The target was a BON domain-containing protein from Planctomycetota, possibly represented by a single domain.

Target sequence: MIDMPLDDRVLTALERNPHIARRNLRFETSDGRVTLRGVVNTYYQKQMAQEALRHIDGVDEIANELEVCWG

Starting nanobody (VHH), numbered sequentially along the chain: EVQLVESGGGVVQPGGSLRLSCAASGFTSSYDPMYWYRQAAGIERELIAAIRSDGTANYVDSVKGRFTISRDNSENTMYLQMNSLRAEDTGLYYCARRLRDPETGAYYVDLIWGQGTLVTVSS

All structures and binding effects described here were computed, and none was measured in an experiment.

The first candidate carried A106F in the binder's CDR3 and was predicted to bind more tightly than the starting design. Alanine had only grazed the target's strand residues R26, F27, E28 and R37. Phenylalanine lay against all of them and reached target T35 as well, so the gain probably came from covering a surface that a methyl group left open. This became the best design so far.

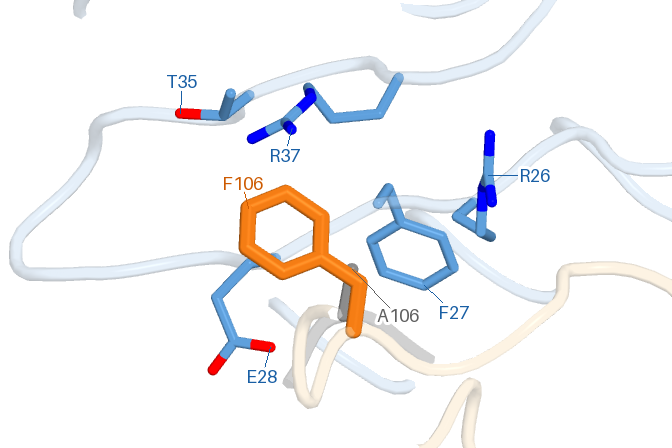
A106F is shown with the old side chain in gray, the new one in orange, and target R26, F27, E28, T35 and R37 in blue. Only one of the repeated predictions is pictured each time, with dashes for its possible hydrogen bonds; only those that persist from model to model count as bonds in the text.

With A50Y in CDR2 and D110N in CDR3, computed binding went down sharply. Binder A50 had made only marginal contact with target M4 and D8, while binder D110 had formed a salt bridge with target R22. The candidate could not be placed reliably on the target. Crowding by the tyrosine and loss of the aspartate's charge were both plausible causes, but their effects could not be separated, and neither replacement was kept.

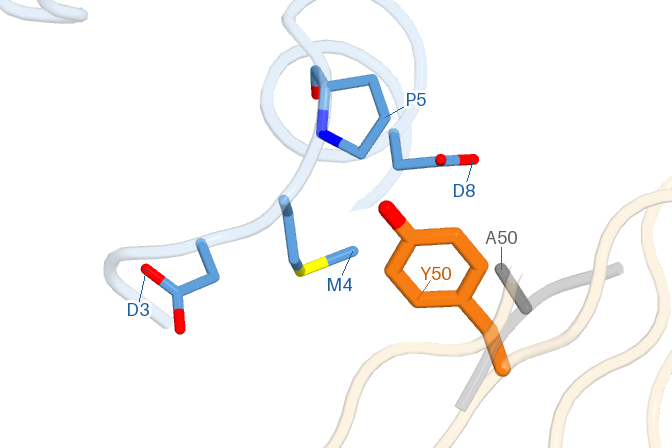
A50Y is shown beside target D3, M4, P5 and D8.

R98Y, in CDR3, was predicted to be strongly deleterious. The arginine had paired with target D7 and rested against target L11 and F27. No dependable binding geometry emerged for the tyrosine variant. A rigid ring may have been a poor fit for a space that a flexible chain could follow, and the candidate was set aside.

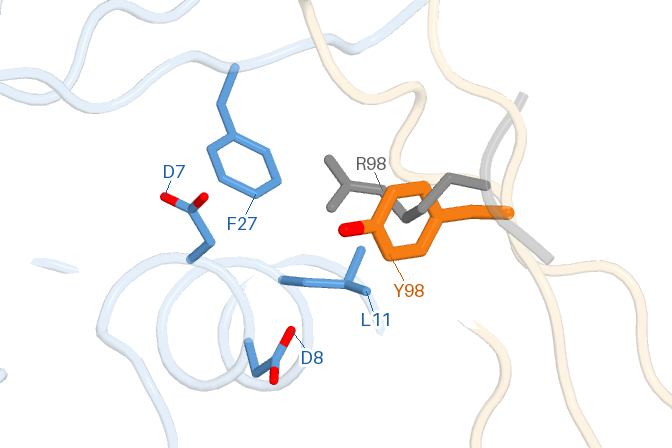
R98Y appears with target D7, D8, L11 and F27.

The CDR3 replacement Y108Q was inferior by the score to the best design so far. The tyrosine had lain against target N24 and R26, whereas the arrangement of the complex with glutamine was uncertain. Lost packing may have contributed, though this did not establish that the position needed a ring. The glutamine was not carried forward.

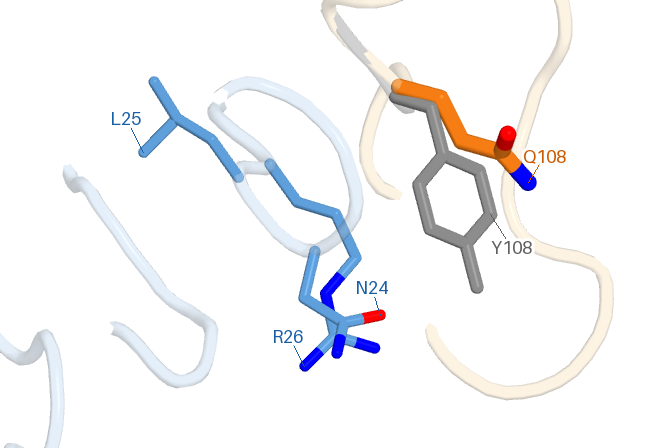
Y108Q is drawn next to target N24, L25 and R26.

R98M, in CDR3, was predicted to stabilize the complex. Methionine gave up the salt bridge to target D7 but kept the packing against target L11 and F27. Elsewhere, binder Y107 gained contact with target F27, binder D101 lost its packing and salt bridge with target R26, and binder Y108 lost contact with target N24.

Taken with the tyrosine result, this suggested that the hydrophobic patch suited a slender, flexible side chain, and that a nonpolar one served it better than a charged one. R98M joined A106F in the best design so far.

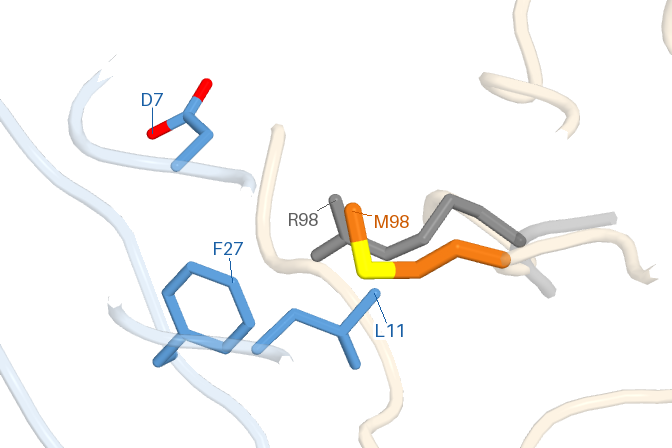
R98M is shown against target D7, L11 and F27.

A candidate combining Y35L in CDR1 with F106Y in CDR3 was predicted to bind more weakly. Binder Y35 had hydrogen-bonded to target D8 and packed against D8 and L11 on the target's helix, which leucine scarcely reached. Tyrosine at 106 preserved the phenylalanine's contacts and added a hydrogen bond to target R37. The salt bridge from binder K64 to target D3 disappeared. The losses at position 35 seemed the likelier cause, although neither replacement was tested alone. Both were dropped.

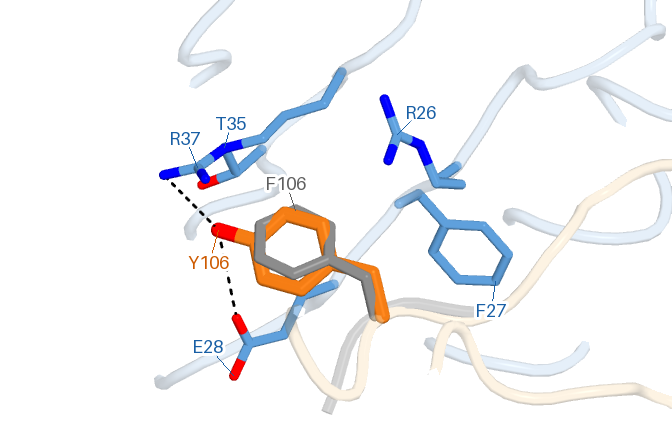
F106Y is shown among target R26, F27, E28, T35 and R37.

R52S, in CDR2, was predicted to destabilize the complex greatly. This arginine, paired with target D8 in the starting design, formed a salt bridge with the adjacent D7 in the best design so far. The serine variant yielded no trustworthy placement. A short, neutral side chain presumably could not substitute for a long, positive one at this acidic end of the helix, and R52 stayed.

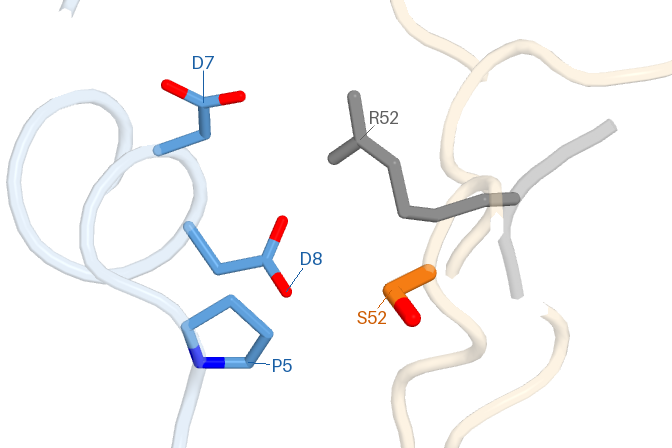
R52S appears beside target P5, D7 and D8.

Computed binding went up with T104D in CDR3. Threonine had merely brushed target E28, whereas aspartate formed salt bridges with target R26 and R37. Binder D101 also recovered its salt bridge to target R26. A negative charge appeared to complement the arginines on these strands, right beside the surface covered by binder F106. T104D was added to the best design so far.

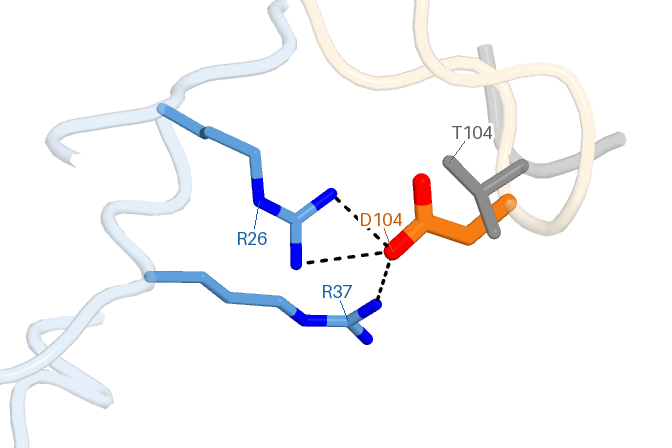
T104D is drawn with target R26 and R37.

The pair N58F in CDR2 and D101E in CDR3 was far inferior by the score. Binder N58 had touched target P5, and phenylalanine extended that contact to target D3 and M4. Glutamate at 101 still lay against target R26 but no longer made the aspartate's salt bridge. A close approach of like charges between binder D61 and target D3 also vanished.

Neither the wider contact nor the relieved repulsion translated into a gain. The longer acid may have misplaced its charge, or the ring may have sat awkwardly on the target's N-terminal loop. Both replacements were discarded.

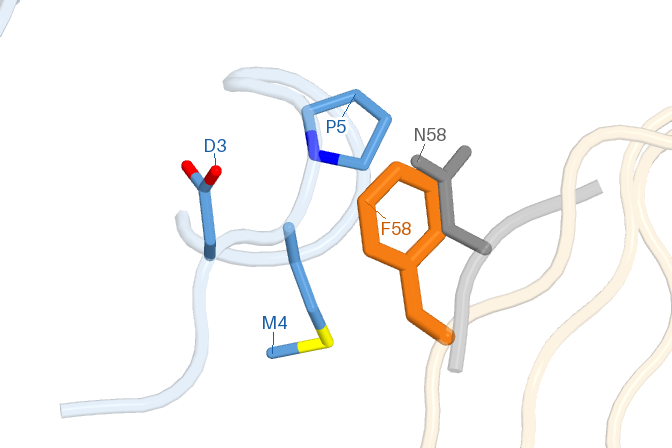
N58F is shown next to target D3, M4 and P5.

Together, the CDR3 replacements Y107F and Y108E were predicted to be beneficial. Phenylalanine at 107 kept the backbone hydrogen bond and packing with target F27, and added contact with target D7. At 108, tyrosine had rested on target R26, while glutamate only skimmed target L25 and R26.

The gain might have come from a better-seated ring at 107 or from more negative charge near the target's arginines, although E108 showed no salt bridge. Neither could be credited alone, and both entered the best design so far.

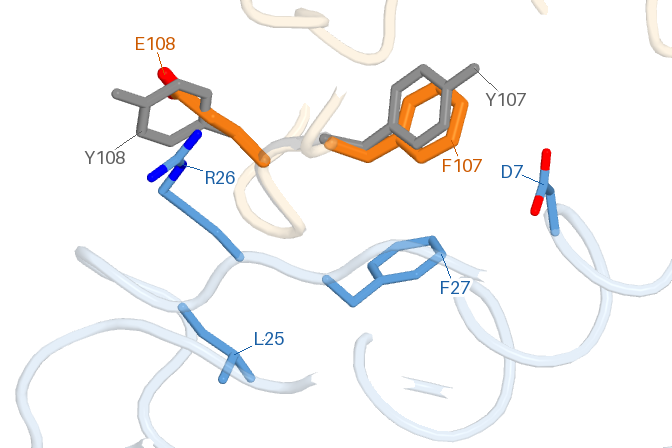
Y107F and Y108E are shown with target D7, L25, R26 and F27.

The candidate with F107M in CDR3 was predicted to bind more weakly. Methionine retained the packing against target D7 and F27 and the backbone hydrogen bond to F27, and binder E108 gained contact with target R26. The contacts therefore did not explain the decline. A flat, rigid ring possibly supported this stretch of the loop better, and F107 was retained.

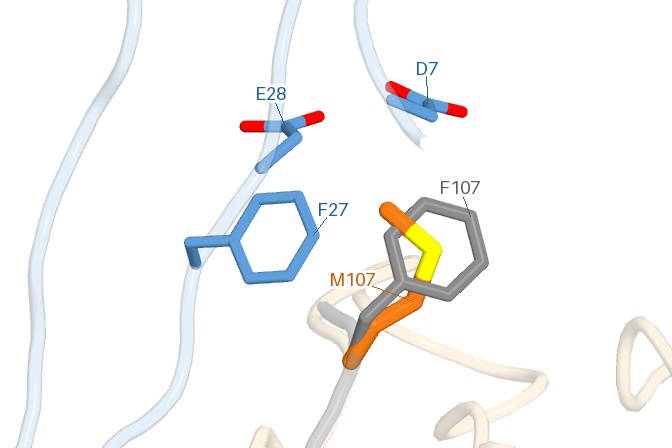
F107M appears alongside target D7, F27 and E28.

Computed binding fell steeply with Y35G in CDR1. The tyrosine had supplied a hydrogen bond to target D8 and packing against target D8 and L11, and without it the binder had no well-defined position on the target. Glycine has no side chain to make those contacts and can also loosen the backbone. The result was consistent with the earlier suspicion about Y35L, and the tyrosine stayed.

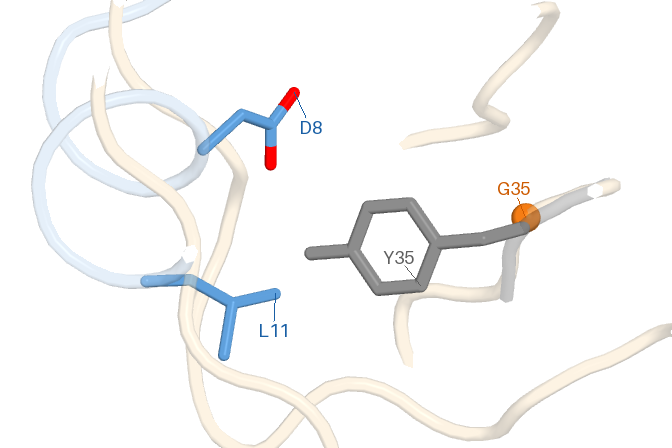
The Y35G variant is laid onto the earlier design's pose, with target D8 and L11.

D110E, in CDR3, was predicted to be neutral. By this stage the aspartate lay against target R22 without its earlier salt bridge, and glutamate did the same. The position seemed to tolerate an extra methylene group when the charge was preserved. The best design so far kept D110.

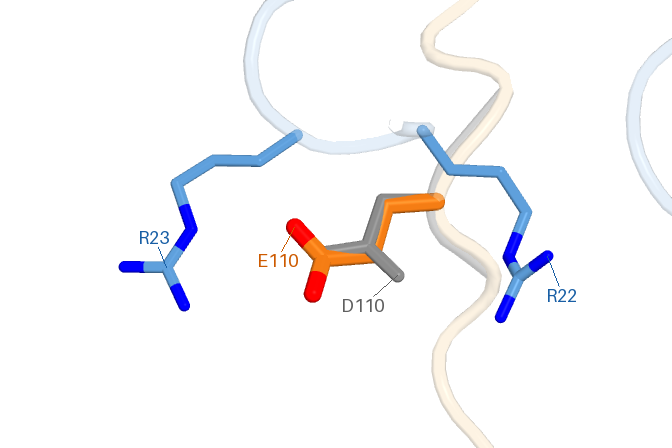
D110E is drawn beside target R22 and R23.

With R52M in CDR2, the nanobody was predicted to bind far more weakly. The salt bridge to target D7 was lost, and methionine made only a glancing contact with target D8. New packing between binder E108 and target R26 did not compensate. Since both a short polar residue and a long nonpolar one had fared badly here, arginine's positive charge was probably what mattered. The replacement was rejected.

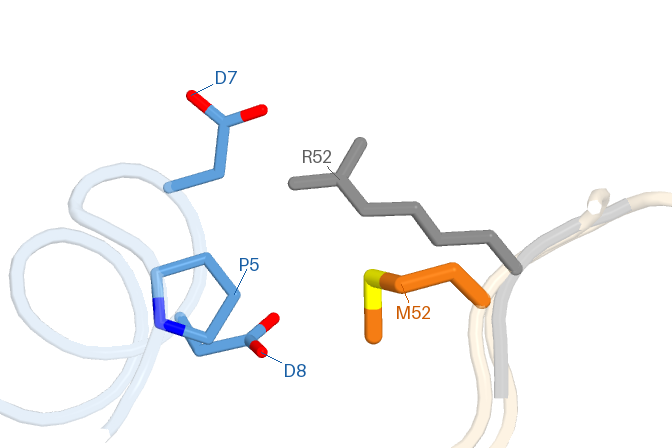
R52M is shown near target P5, D7 and D8.

F106W, in CDR3, was predicted to be highly deleterious. Tryptophan covered the same target residues as phenylalanine (R26, F27, E28, T35 and R37) and added a hydrogen bond to E28, while binder E108 came to rest on target R26. Nothing in these contacts accounted for the large drop. The bigger ring system may have fitted only at some cost in strain, and F106 remained.

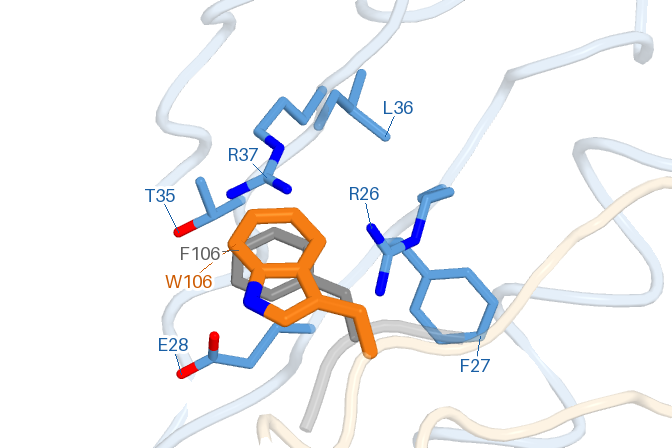
F106W appears among target R26, F27, E28, T35, L36 and R37.

Computed binding was essentially unchanged by Y59V in CDR2. The tyrosine had been at the fringe of the interface, just within reach of target D3 and M4, and valine made no persistent contact with the target. There was apparently little to lose at this position. The replacement was not adopted.

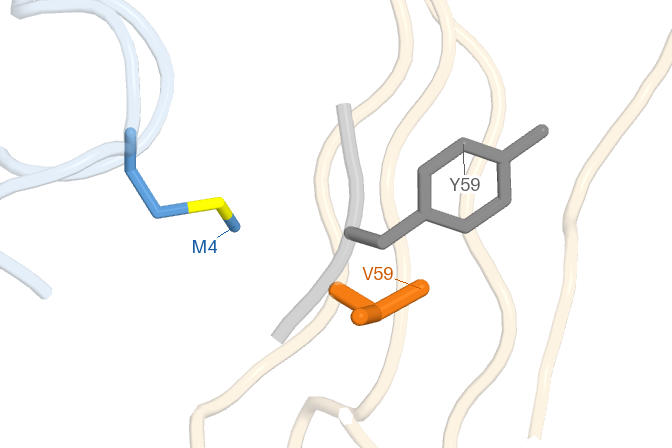
Y59V is shown with target M4.

The CDR3 replacement V109S was predicted to destabilize the complex severely. Valine had nestled between the target's helix and strand, against L14, E15, R22, L25 and F27, with its backbone hydrogen-bonded to that of target L25. The serine variant had no reliably modelled binding mode. Serine has the same backbone groups, so the likelier problem was a small, polar side chain in a largely hydrophobic pocket. V109 was kept.

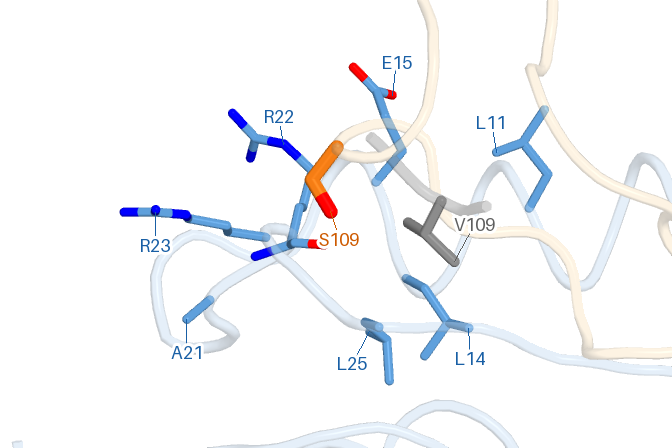
The V109S variant is laid onto the earlier design's pose, with target L11, L14, E15, A21, R22, R23 and L25.

L111F, also in CDR3, was markedly inferior by the score. The leucine had made a nonpolar contact with target L11 on the helix, and the position of the phenylalanine variant on the target was left in doubt. Because both side chains are hydrophobic, the ring's size or shape was the more plausible cause of this large loss. The leucine stayed.

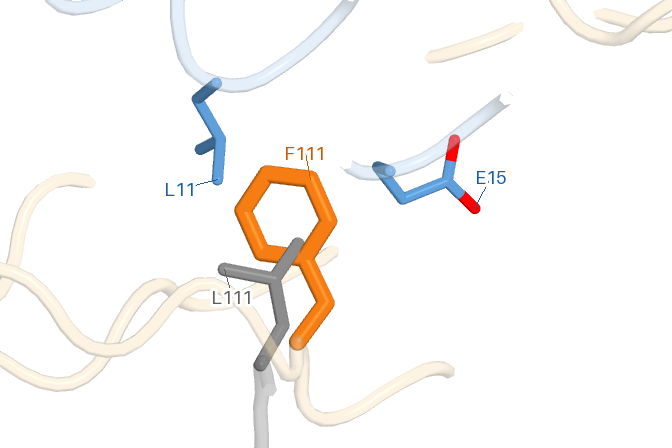
L111F is drawn against target L11 and E15.

The candidate with F106I in CDR3 was predicted to bind much more weakly. Isoleucine still met target R26 and E28 but no longer packed against target F27, T35 or R37. Farther away, binder R52 lost its salt bridge to target D7, and binder M98 came off target L11 and F27. In the binder's framework, Y37 gained a hydrogen bond to target T12 and L47 gained contact with target D8.

These scattered changes suggested that the whole binder had shifted once a branched side chain took the place of the flat ring. The replacement was not kept.

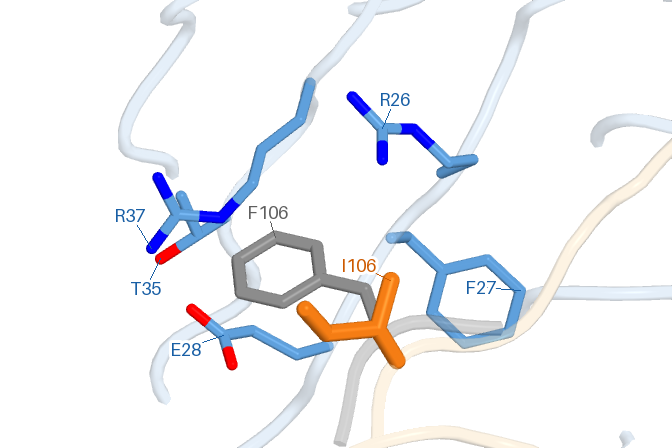
F106I is shown with target R26, F27, E28, T35 and R37.

The best design overall carried R98M, T104D, A106F, Y107F and Y108E, all in CDR3. It was predicted to bind far more tightly than the starting nanobody, and its interface was modelled with confidence.

Final sequence: EVQLVESGGGVVQPGGSLRLSCAASGFTSSYDPMYWYRQAAGIERELIAAIRSDGTANYVDSVKGRFTISRDNSENTMYLQMNSLRAEDTGLYYCARMLRDPEDGFFEVDLIWGQGTLVTVSS

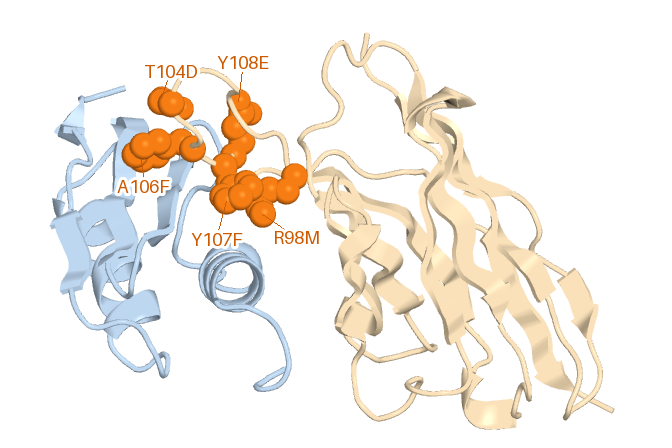
The whole final complex is shown with the target in pale blue, the binder in pale orange, and the side chains that differ from the start as orange spheres.

Against this target, the predictions favored a closely fitted hydrophobic center built from CDR3. Binder V109 occupied the pocket between helix and strand, a flexible, nonpolar M98 covered target L11 and F27, and binder L111 also rested on target L11. The backbones of binder residues 107 and 109 paired with the target strand at F27 and L25, with phenylalanine preferred to methionine at 107. At binder position 106, phenylalanine suited the strand surface better than alanine, isoleucine or tryptophan.

Around that center, the predictions favored matching polar groups. The acidic end of the target helix, D7 and D8, was best met by arginine at binder position 52 and tyrosine at 35. Target R26 was served by binder D101 and D104, whose salt bridges to it were present in the final model, although the one from D104 to target R37 was not. Binder position 110 accepted either acid, and the peripheral position 59 tolerated valine.

The predictions argued against shrinking binder Y35, removing the charge of R52, making V109 small and polar, and introducing bulky rings at 98 or 111 or a larger one at 106. An extra hydrogen bond or wider contact did not by itself raise computed binding, and the favored side chains appeared to be those whose shape and charge matched their own patch of the target.